# Designing a minibinder against a PAS domain-containing protein

The target was a PAS domain-containing protein from Alphaproteobacteria: MTISKVPARVGDVATRLRHESSRVIFAYWLSLNDGRLPDYKLWDPIAVPKLMPWCTIVERGGETGFQLRFAGTAVCDFYGEEMTGQAIGGRMDEQARAYYFDGLEEVLTRPCACFMTMQARSKNGRDCLFESLSLPLANADGKSFRIMNHQVIIEEVTYGETKSRFALPDITEWIDIGAGVPDD

The starting minibinder was: SPSEEDVDTLEELAEELVDAIEDGESEDEIEEIIKRIVKFLVKVGVIDEENANAYIFVFEEMALDPDSSPEESVEDVKSFIKSIVKRMLSN

Predicted structure:
Amino acid sequence: MTISKVPARVGDVATRLRHESSRVIFAYWLSLNDGRLPDYKLWDPIAVPKLMPWCTIVERGGETGFQLRFAGTAVCDFYGEEMTGQAIGGRMDEQARAYYFDGLEEVLTRPCACFMTMQARSKNGRDCLFESLSLPLANADGKSFRIMNHQVIIEEVTYGETKSRFALPDITEWIDIGAGVPDD
Amino acid sequence: SPSEEDVDTLEELAEELVDAIEDGESEDEIEEIIKRIVKFLVKVGVIDEENANAYIFVFEEMALDPDSSPEESVEDVKSFIKSIVKRMLSN
Repeated sequence: MTISKVPARVGDVATRLRHESSRVIFAYWLSLNDGRLPDYKLWDPIAVPKLMPWCTIVERGGETGFQLRFAGTAVCDFYGEEMTGQAIGGRMDEQARAYYFDGLEEVLTRPCACFMTMQARSKNGRDCLFESLSLPLANADGKSFRIMNHQVIIEEVTYGETKSRFALPDITEWIDIGAGVPDD
Repeated sequence: SPSEEDVDTLEELAEELVDAIEDGESEDEIEEIIKRIVKFLVKVGVIDEENANAYIFVFEEMALDPDSSPEESVEDVKSFIKSIVKRMLSN
């Protein structure tokens, strides 16, 4: 058992992630620098090839302040367009975008990690609830500059289903990676 | 499974990429070589098609990094190609 390489402060997080793929990619990220902010060069997409289609990488930039450096093929297929290079949040309701961007700012600047639920609508008009995990990566100077995200569908709405669903991104838990977490 | 000829083909494509980086070819030229490498890896079954853009991303991060010297980029590319060849041979 390799549990000794996972800091005690983050060891229980895996039990609260709802989807197996979220747990796999979280364990991989933790292994890169003992649960602390890893250098971006340590992140090797070949190590998690089955999960990369649902990954994105976010950096500062673009007209909204955040842009996709990379978007996996499943993400692009979900929205029906090539997403790499696009600004984030242009299609979000302003209140939802502000909440989401405040979260991205915390992930980059504190730094910390988090997971959340997020509702998005597919190119086919299906509303899906995602579990999303946001994990920071550092540049060569040790400064967090990139957020590796993984998302996975945990619920789907079918025709005739209730209209009750999460309307906004909702941060479920902040993850302390050595610099604390925001107060609620 | 990958053949000796497939490894030779990958190494020839890798030499094209290394030469392009060393010669200071345009980003468009380097991107085209990368696309040919990744398309080949999909064709021979080394990577799944759904991961093609992740591999293009990794190659571009190494080959076109503005903070890297050409020598650093070449070393990174060679190391990555070597890891792919190792995987092909161990099937």

All structures and binding effects here were computed rather than measured, and could be wrong.

## Candidate 1

With N53→Q/E61→F/F80→A engineered into the binder, the target was predicted to find it a much looser partner. No reliable pose emerged. In the parent sequence, N53 in helix 3 hydrogen-bonded to the backbone of target A71, E61 in the same helix formed salt bridges with target R69 and R146, and F80 in helix 4 lay against target I46. Losing any of these could have contributed.

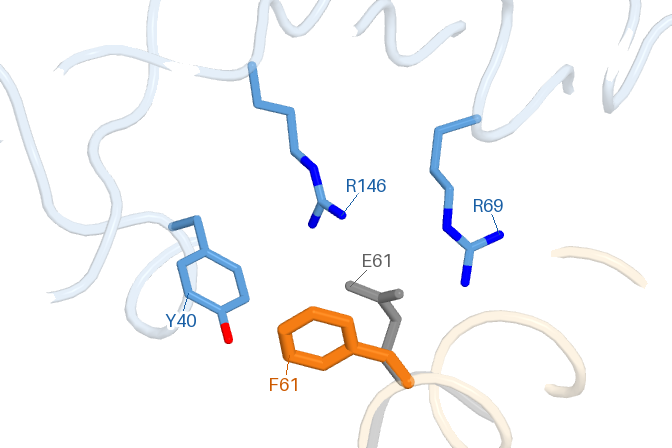
E61→F, overlaid on the parent's pose near target Y40, R69 and R146, with the old side chain gray, the new one orange and target residues blue. Throughout, dashed lines are the polar contacts of just the one model drawn; the text goes by what most predictions agree on, which may be fewer bonds.

## Candidate 2

The N51→M/V58→F/E61→W form was predicted to grip the target far less tightly. All three replacements, in helix 3, found nonpolar contacts: M51 with target P45, P49, M52 and P53, F58 with target W43, P45 and M52, and W61 with target Y40 and I57. However, N51's hydrogen bond to the target P49 backbone disappeared, along with E61's salt bridges. The extra packing apparently could not repay these losses.

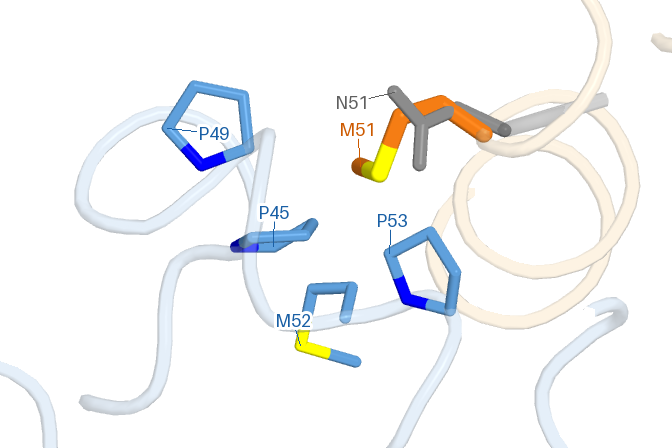
N51→M beside target P45, P49, M52 and P53.

## Candidate 3

For F40→Y/E50→R/E61→D, the prediction was an improvement, and this became the parent sequence. The shorter D61 still paired with both target arginines. R50, in helix 3, kept a backbone hydrogen bond to target T73 but left target P53, while binder position 40, in helix 2, made no steady contact before or after. Elsewhere, binder D76 gained a salt bridge with target K41, and binder I84 reached target I46. No single replacement could be credited.

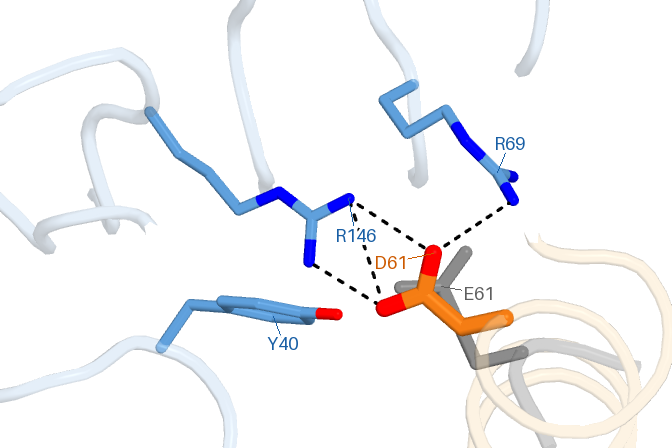
E61→D beside target Y40, R69 and R146.

## Candidate 4

With F57→Y/F80→N, the modelled interface was likely far worse than that of the parent sequence. F57, in helix 3, had rested on target I57, R69 and F70; tyrosine lost I57, perhaps because its hydroxyl suited that nonpolar spot poorly. The small, polar N80 gave up target I46, and binder N53 lost its backbone partner.

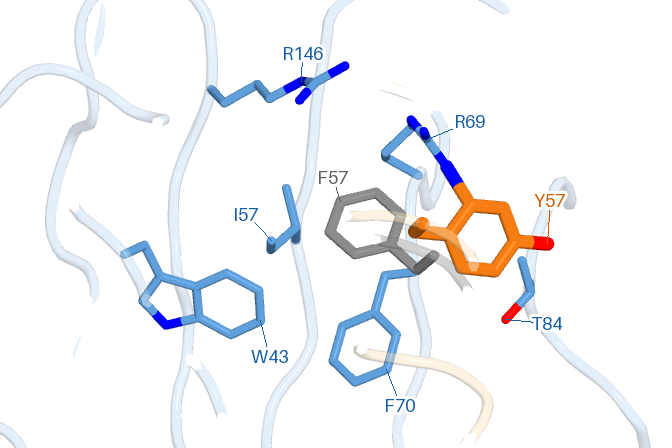
F57→Y among target W43, I57, R69, F70, T84 and R146.

## Candidate 5

In predicted binding, R50→Q/D65→L/I84→M/R87→E made the binder inferior to the parent sequence. Q50 regained target P53 and M84 kept target I46. However, leucine at loop position 65 could not reproduce aspartate's hydrogen bond to target Y40. In helix 4, R87 had packed against target I46 and bonded to its backbone, whereas E87 only grazed it. These two losses were plausible causes.

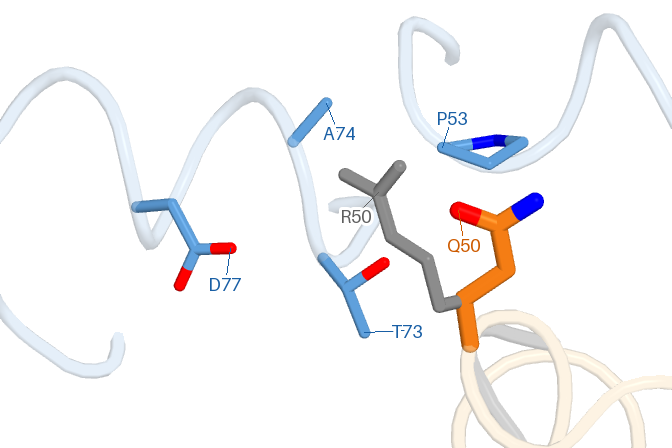
R50→Q near target P53, T73, A74 and D77.

## Candidate 6

Once R50→Y/Y55→I/I84→V was introduced, the target was expected to find the binder a looser partner. Y50 added packing on target P53, T73 and A74 and a hydrogen bond to target D77. I55, in helix 3, touched target P45 as well as I46, but the shorter V84 no longer reached I46. Shrinking two side chains around that exposed isoleucine may have outweighed the gains.

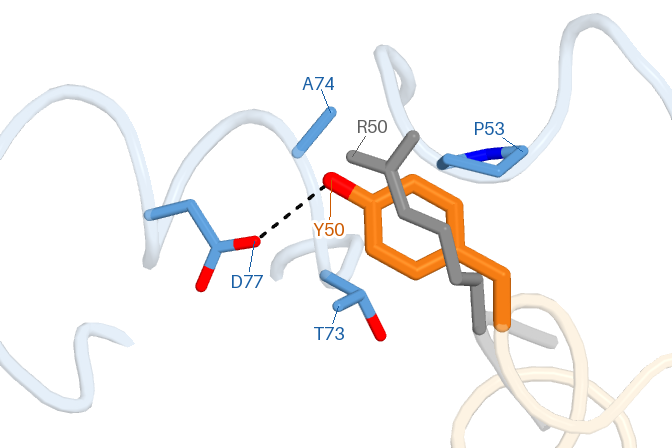
R50→Y near target P53, T73, A74 and D77.

## Candidate 7

The N51→R/F57→Y/D61→E/R87→K form was computed to hold the target much less tightly. It had no dependable pose to inspect. Glutamate at 61 had made both salt bridges in the starting design, so suspicion fell more on the loss of N51's hydrogen bond, the recurring Y57 or the shortened side chain at 87.

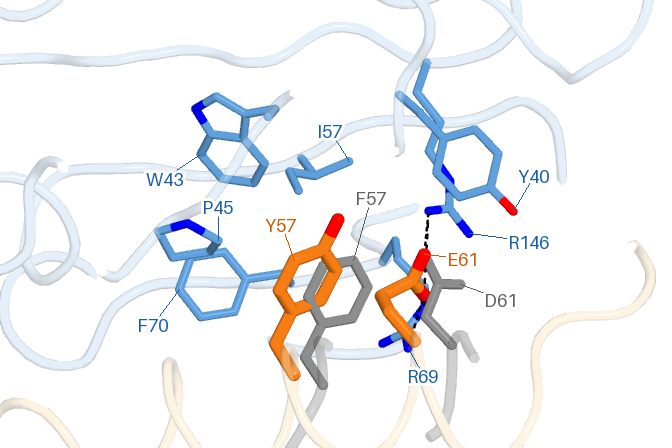
F57→Y and D61→E among target Y40, W43, P45, I57, R69, F70 and R146.

## Candidate 8

The forecast for N51→T/D61→L/I84→V was a large setback. The binder could not be placed with confidence. Leucine offered no charge to target R69 and R146, making it a likely contributor, although the shorter T51 and V84 might also have fallen short of target P49 and I46.

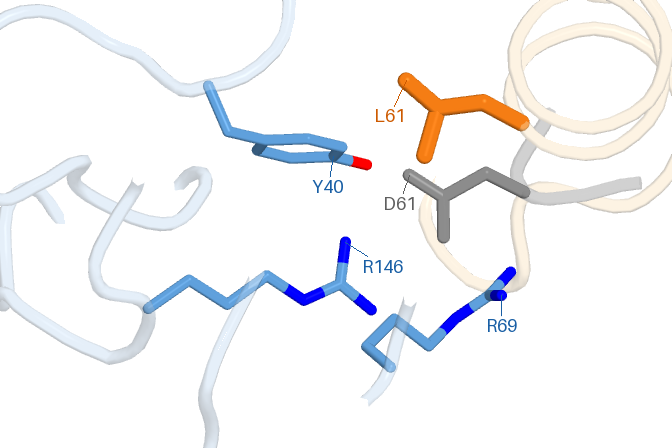
D61→L beside target Y40, R69 and R146.

## Candidate 9

With N51→W/Y55→H/F57→E/D76→Q, the predicted interface was probably much poorer than that of the parent sequence. Again the pose was uncertain. The replacements put a bulky ring at hydrogen-bonding position 51, a charge where F57 had met nonpolar surface, and a neutral amide where D76, in helix 4, had paired with target K41. Their effects could not be separated.

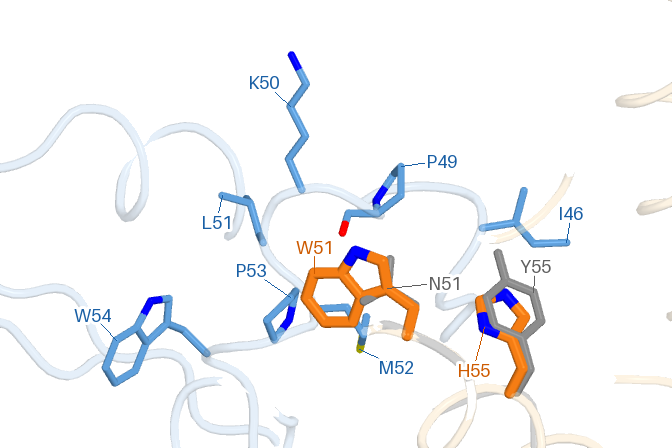
N51→W and Y55→H, overlaid on the parent's pose near target I46 and P49 through W54.

## Candidate 10

For binding the target, M62→R/I81→T was predicted to make the binder superior to the parent sequence, which it replaced. In helix 3, M62 had lacked a steady partner, whereas R62 lay against target K41. Binder A54 also gained target P45. Position 81, in helix 4, stayed out of contact. Arginine's reach offered the more direct explanation, but an indirect contribution from T81 remained possible.

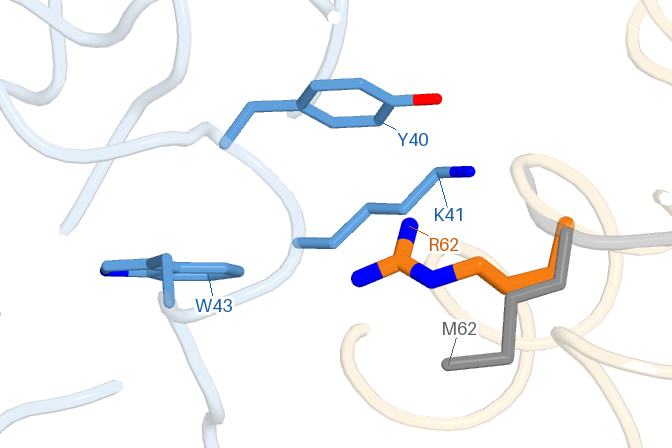
M62→R near target Y40, K41 and W43.

## Candidate 11

Adding N51→L/N53→S/R87→Y was expected to give the target a looser partner. L51 packed on target P49 and P53 but could not donate asparagine's hydrogen bond. S53 lost the bond to target A71, while Y87 preserved contact with target I46. Binder A54 also slipped away from target P45 and M52, suggesting that helix 3 sat less snugly.

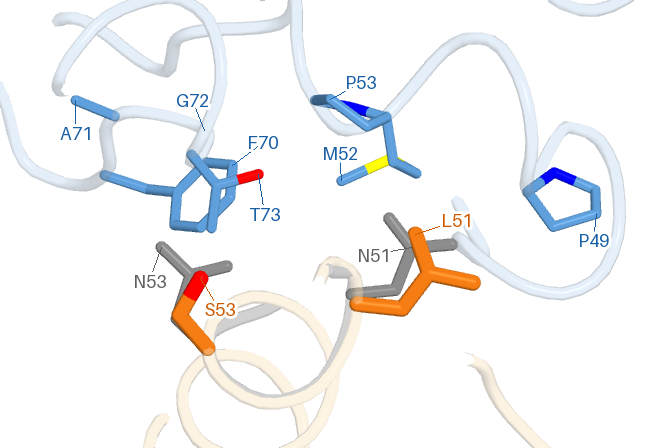
N51→L and N53→S near target P49, M52, P53 and F70 through T73.

## Candidate 12

The R50→E/A54→V/Y55→F/R87→H form was predicted to grip the target more tightly, and was carried forward. In helix 3, V54 kept alanine's contacts with target P45, M52 and F70 and added W43, plausibly filling that hydrophobic site better. E50 recovered target P53, F55 retained target P45 and I46, and H87 stayed on I46. Binder S83 gained a hydrogen bond to target D44. The gain belonged to the whole set, and came despite binder R62 nearing the like-charged target R146.

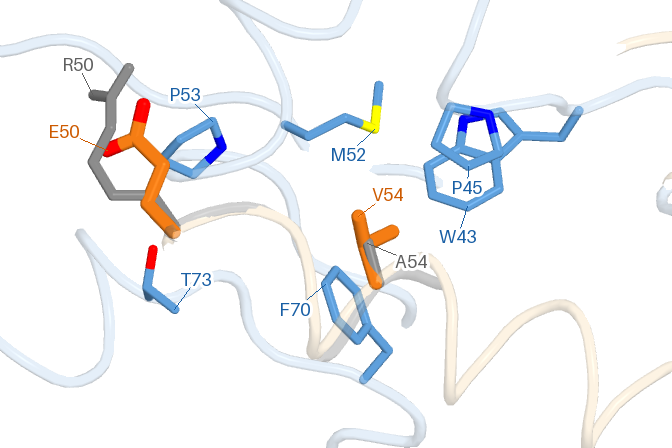
A54→V and R50→E among target W43, P45, M52, P53, F70 and T73.

## Candidate 13

In the calculations, F55→Y/R62→K was a setback. Y55 kept its packing and added a hydrogen bond to the target I46 backbone. R62, however, had been bonding to the backbones of target K41 and W43, whereas K62 merely brushed K41. Arginine's branched, multiple-donor tip therefore seemed more useful than positive charge alone.

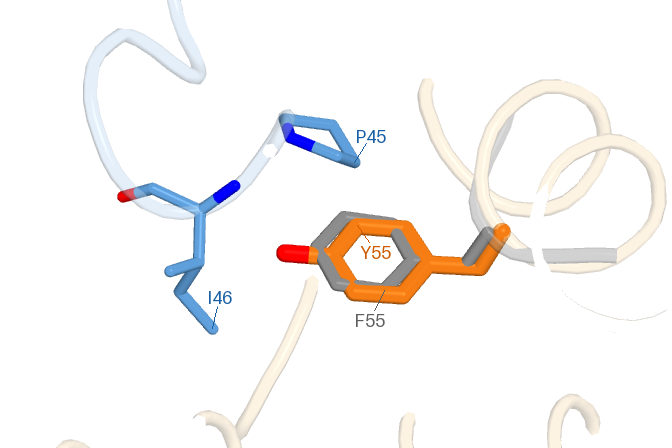
F55→Y beside target P45 and I46.

## Candidate 14

With E50→R/N53→S/K82→Q, the modelled interface was likely about equal to that of the parent sequence, which was kept. R50 exchanged packing on target P53 for a salt bridge with target D77, and S53 again lost the bond to target A71. Position 82, in helix 4, made no steady contact either way. The gains and losses may have cancelled, or each may have been small.

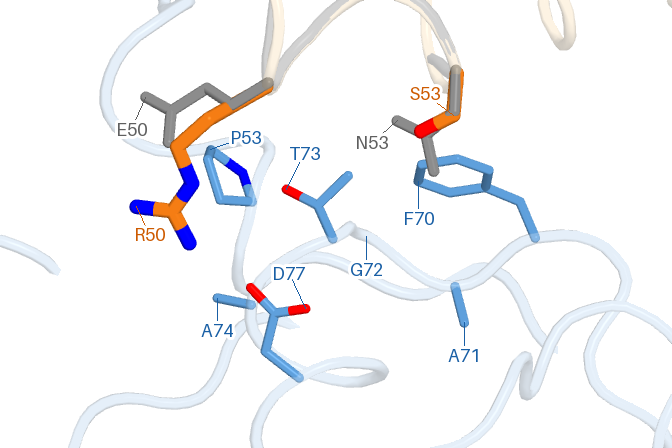
E50→R and N53→S near target P53, F70 through A74, and D77.

## Candidate 15

In expected binding, E50→R/H87→Y left the binder on par with the parent sequence, which again stayed. R50 kept both target P53 and the bond to target T73, and Y87 covered target I46 as histidine had. Because the T73 bond used the binder's backbone, it could plausibly survive a reversal of side-chain charge.

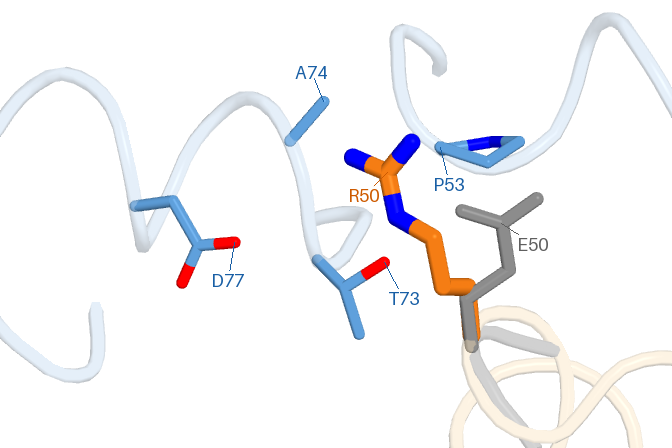
E50→R near target P53, T73, A74 and D77.

## Candidate 16

With E50→D/V54→I/F55→W/F80→Y built in, the target was predicted to find the binder a far looser partner. D50 scarcely reached target T73, and I54 lost target W43. W55 and Y80 both lost target P45, although Y80 hydrogen-bonded to target D44. Binder N53 and F57 also shed contacts. Three enlarged side chains may have crowded a closely fitted patch.

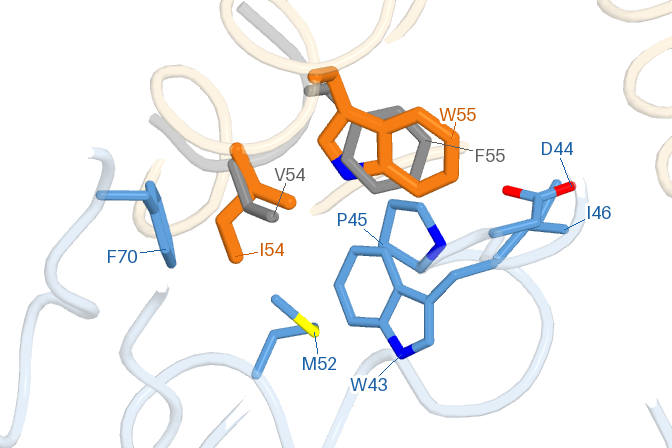
V54→I and F55→W among target W43 through I46, M52 and F70.

## Candidate 17

The V54→K/R62→E/H87→Y form was modelled as gripping the target much less tightly. It adopted a different pose, in which K54 paired with target D44, E62 paired with target K50, and Y87 occupied the site formed by target W43, P45, M52 and F70. Since Y87 had been tolerated in candidate 15, the likelier causes were a charge at hydrophobic position 54 and the loss of R62's hydrogen bonds.

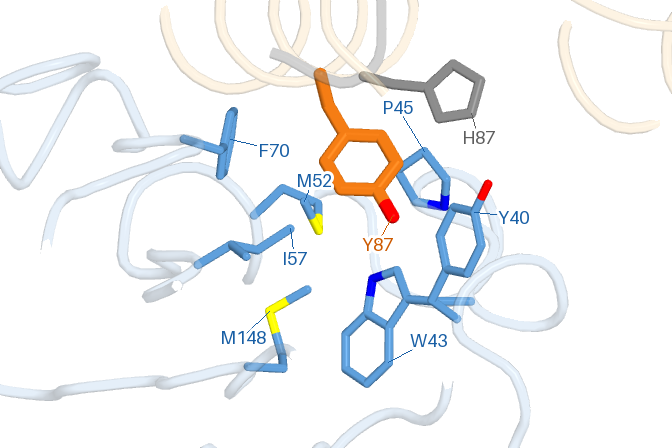
H87→Y, with the old binder overlaid on the new pose, near target Y40, W43, P45, M52, I57, F70 and M148.

## What the predictions favored

Candidate 12 was the best design, with a confidently modelled interface and far better predicted binding than the start. It carried F40→Y/A54→V/Y55→F/E61→D/M62→R/I81→T/R87→H, with position 50 restored to glutamate.

Its sequence was: SPSEEDVDTLEELAEELVDAIEDGESEDEIEEIIKRIVKYLVKVGVIDEENANVFIFVFEDRALDPDSSPEESVEDVKSFTKSIVKHMLSN

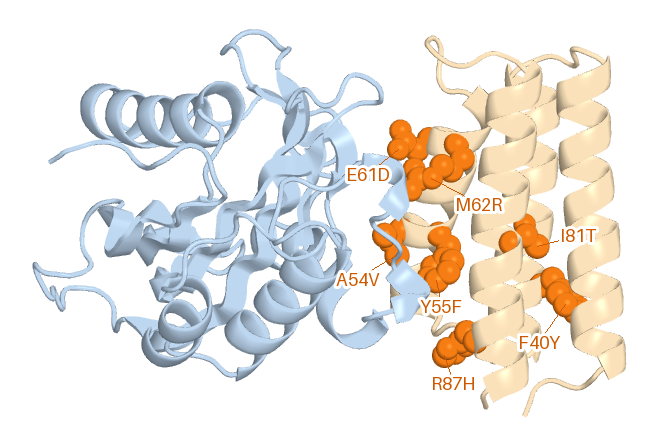
The final complex, with the target pale blue, the binder pale orange and side chains that differ from the start as orange spheres.

The predictions favored a closely fitted hydrophobic center, though replacements always came in groups and each preference was an inference. Binder V54, F55, F57 and V58 in helix 3 together covered target W43, P45, I46, M52, I57 and F70. From helix 4, F80 lay on target D44 and P45, while histidine or tyrosine at 87 covered I46.

Around this center, the models favored an acid at binder position 61 for target R69 and R146, N51 for the target P49 backbone, and R62 for the backbones of target K41 and W43. Binder D65, D76 and S83 supplied polar partners for target Y40, K41 and D44, respectively. Position 50 accepted glutamate or arginine, and N53's bond to target A71 appeared dispensable in one combination.

The changes to avoid, according to the predictions, were hydrophobic residues at 61, charges at 54 or 57, enlargement of several central side chains together, and shortening of I84. Every candidate that replaced N51, F57 or F80 also fared worse, even when it gained contacts elsewhere.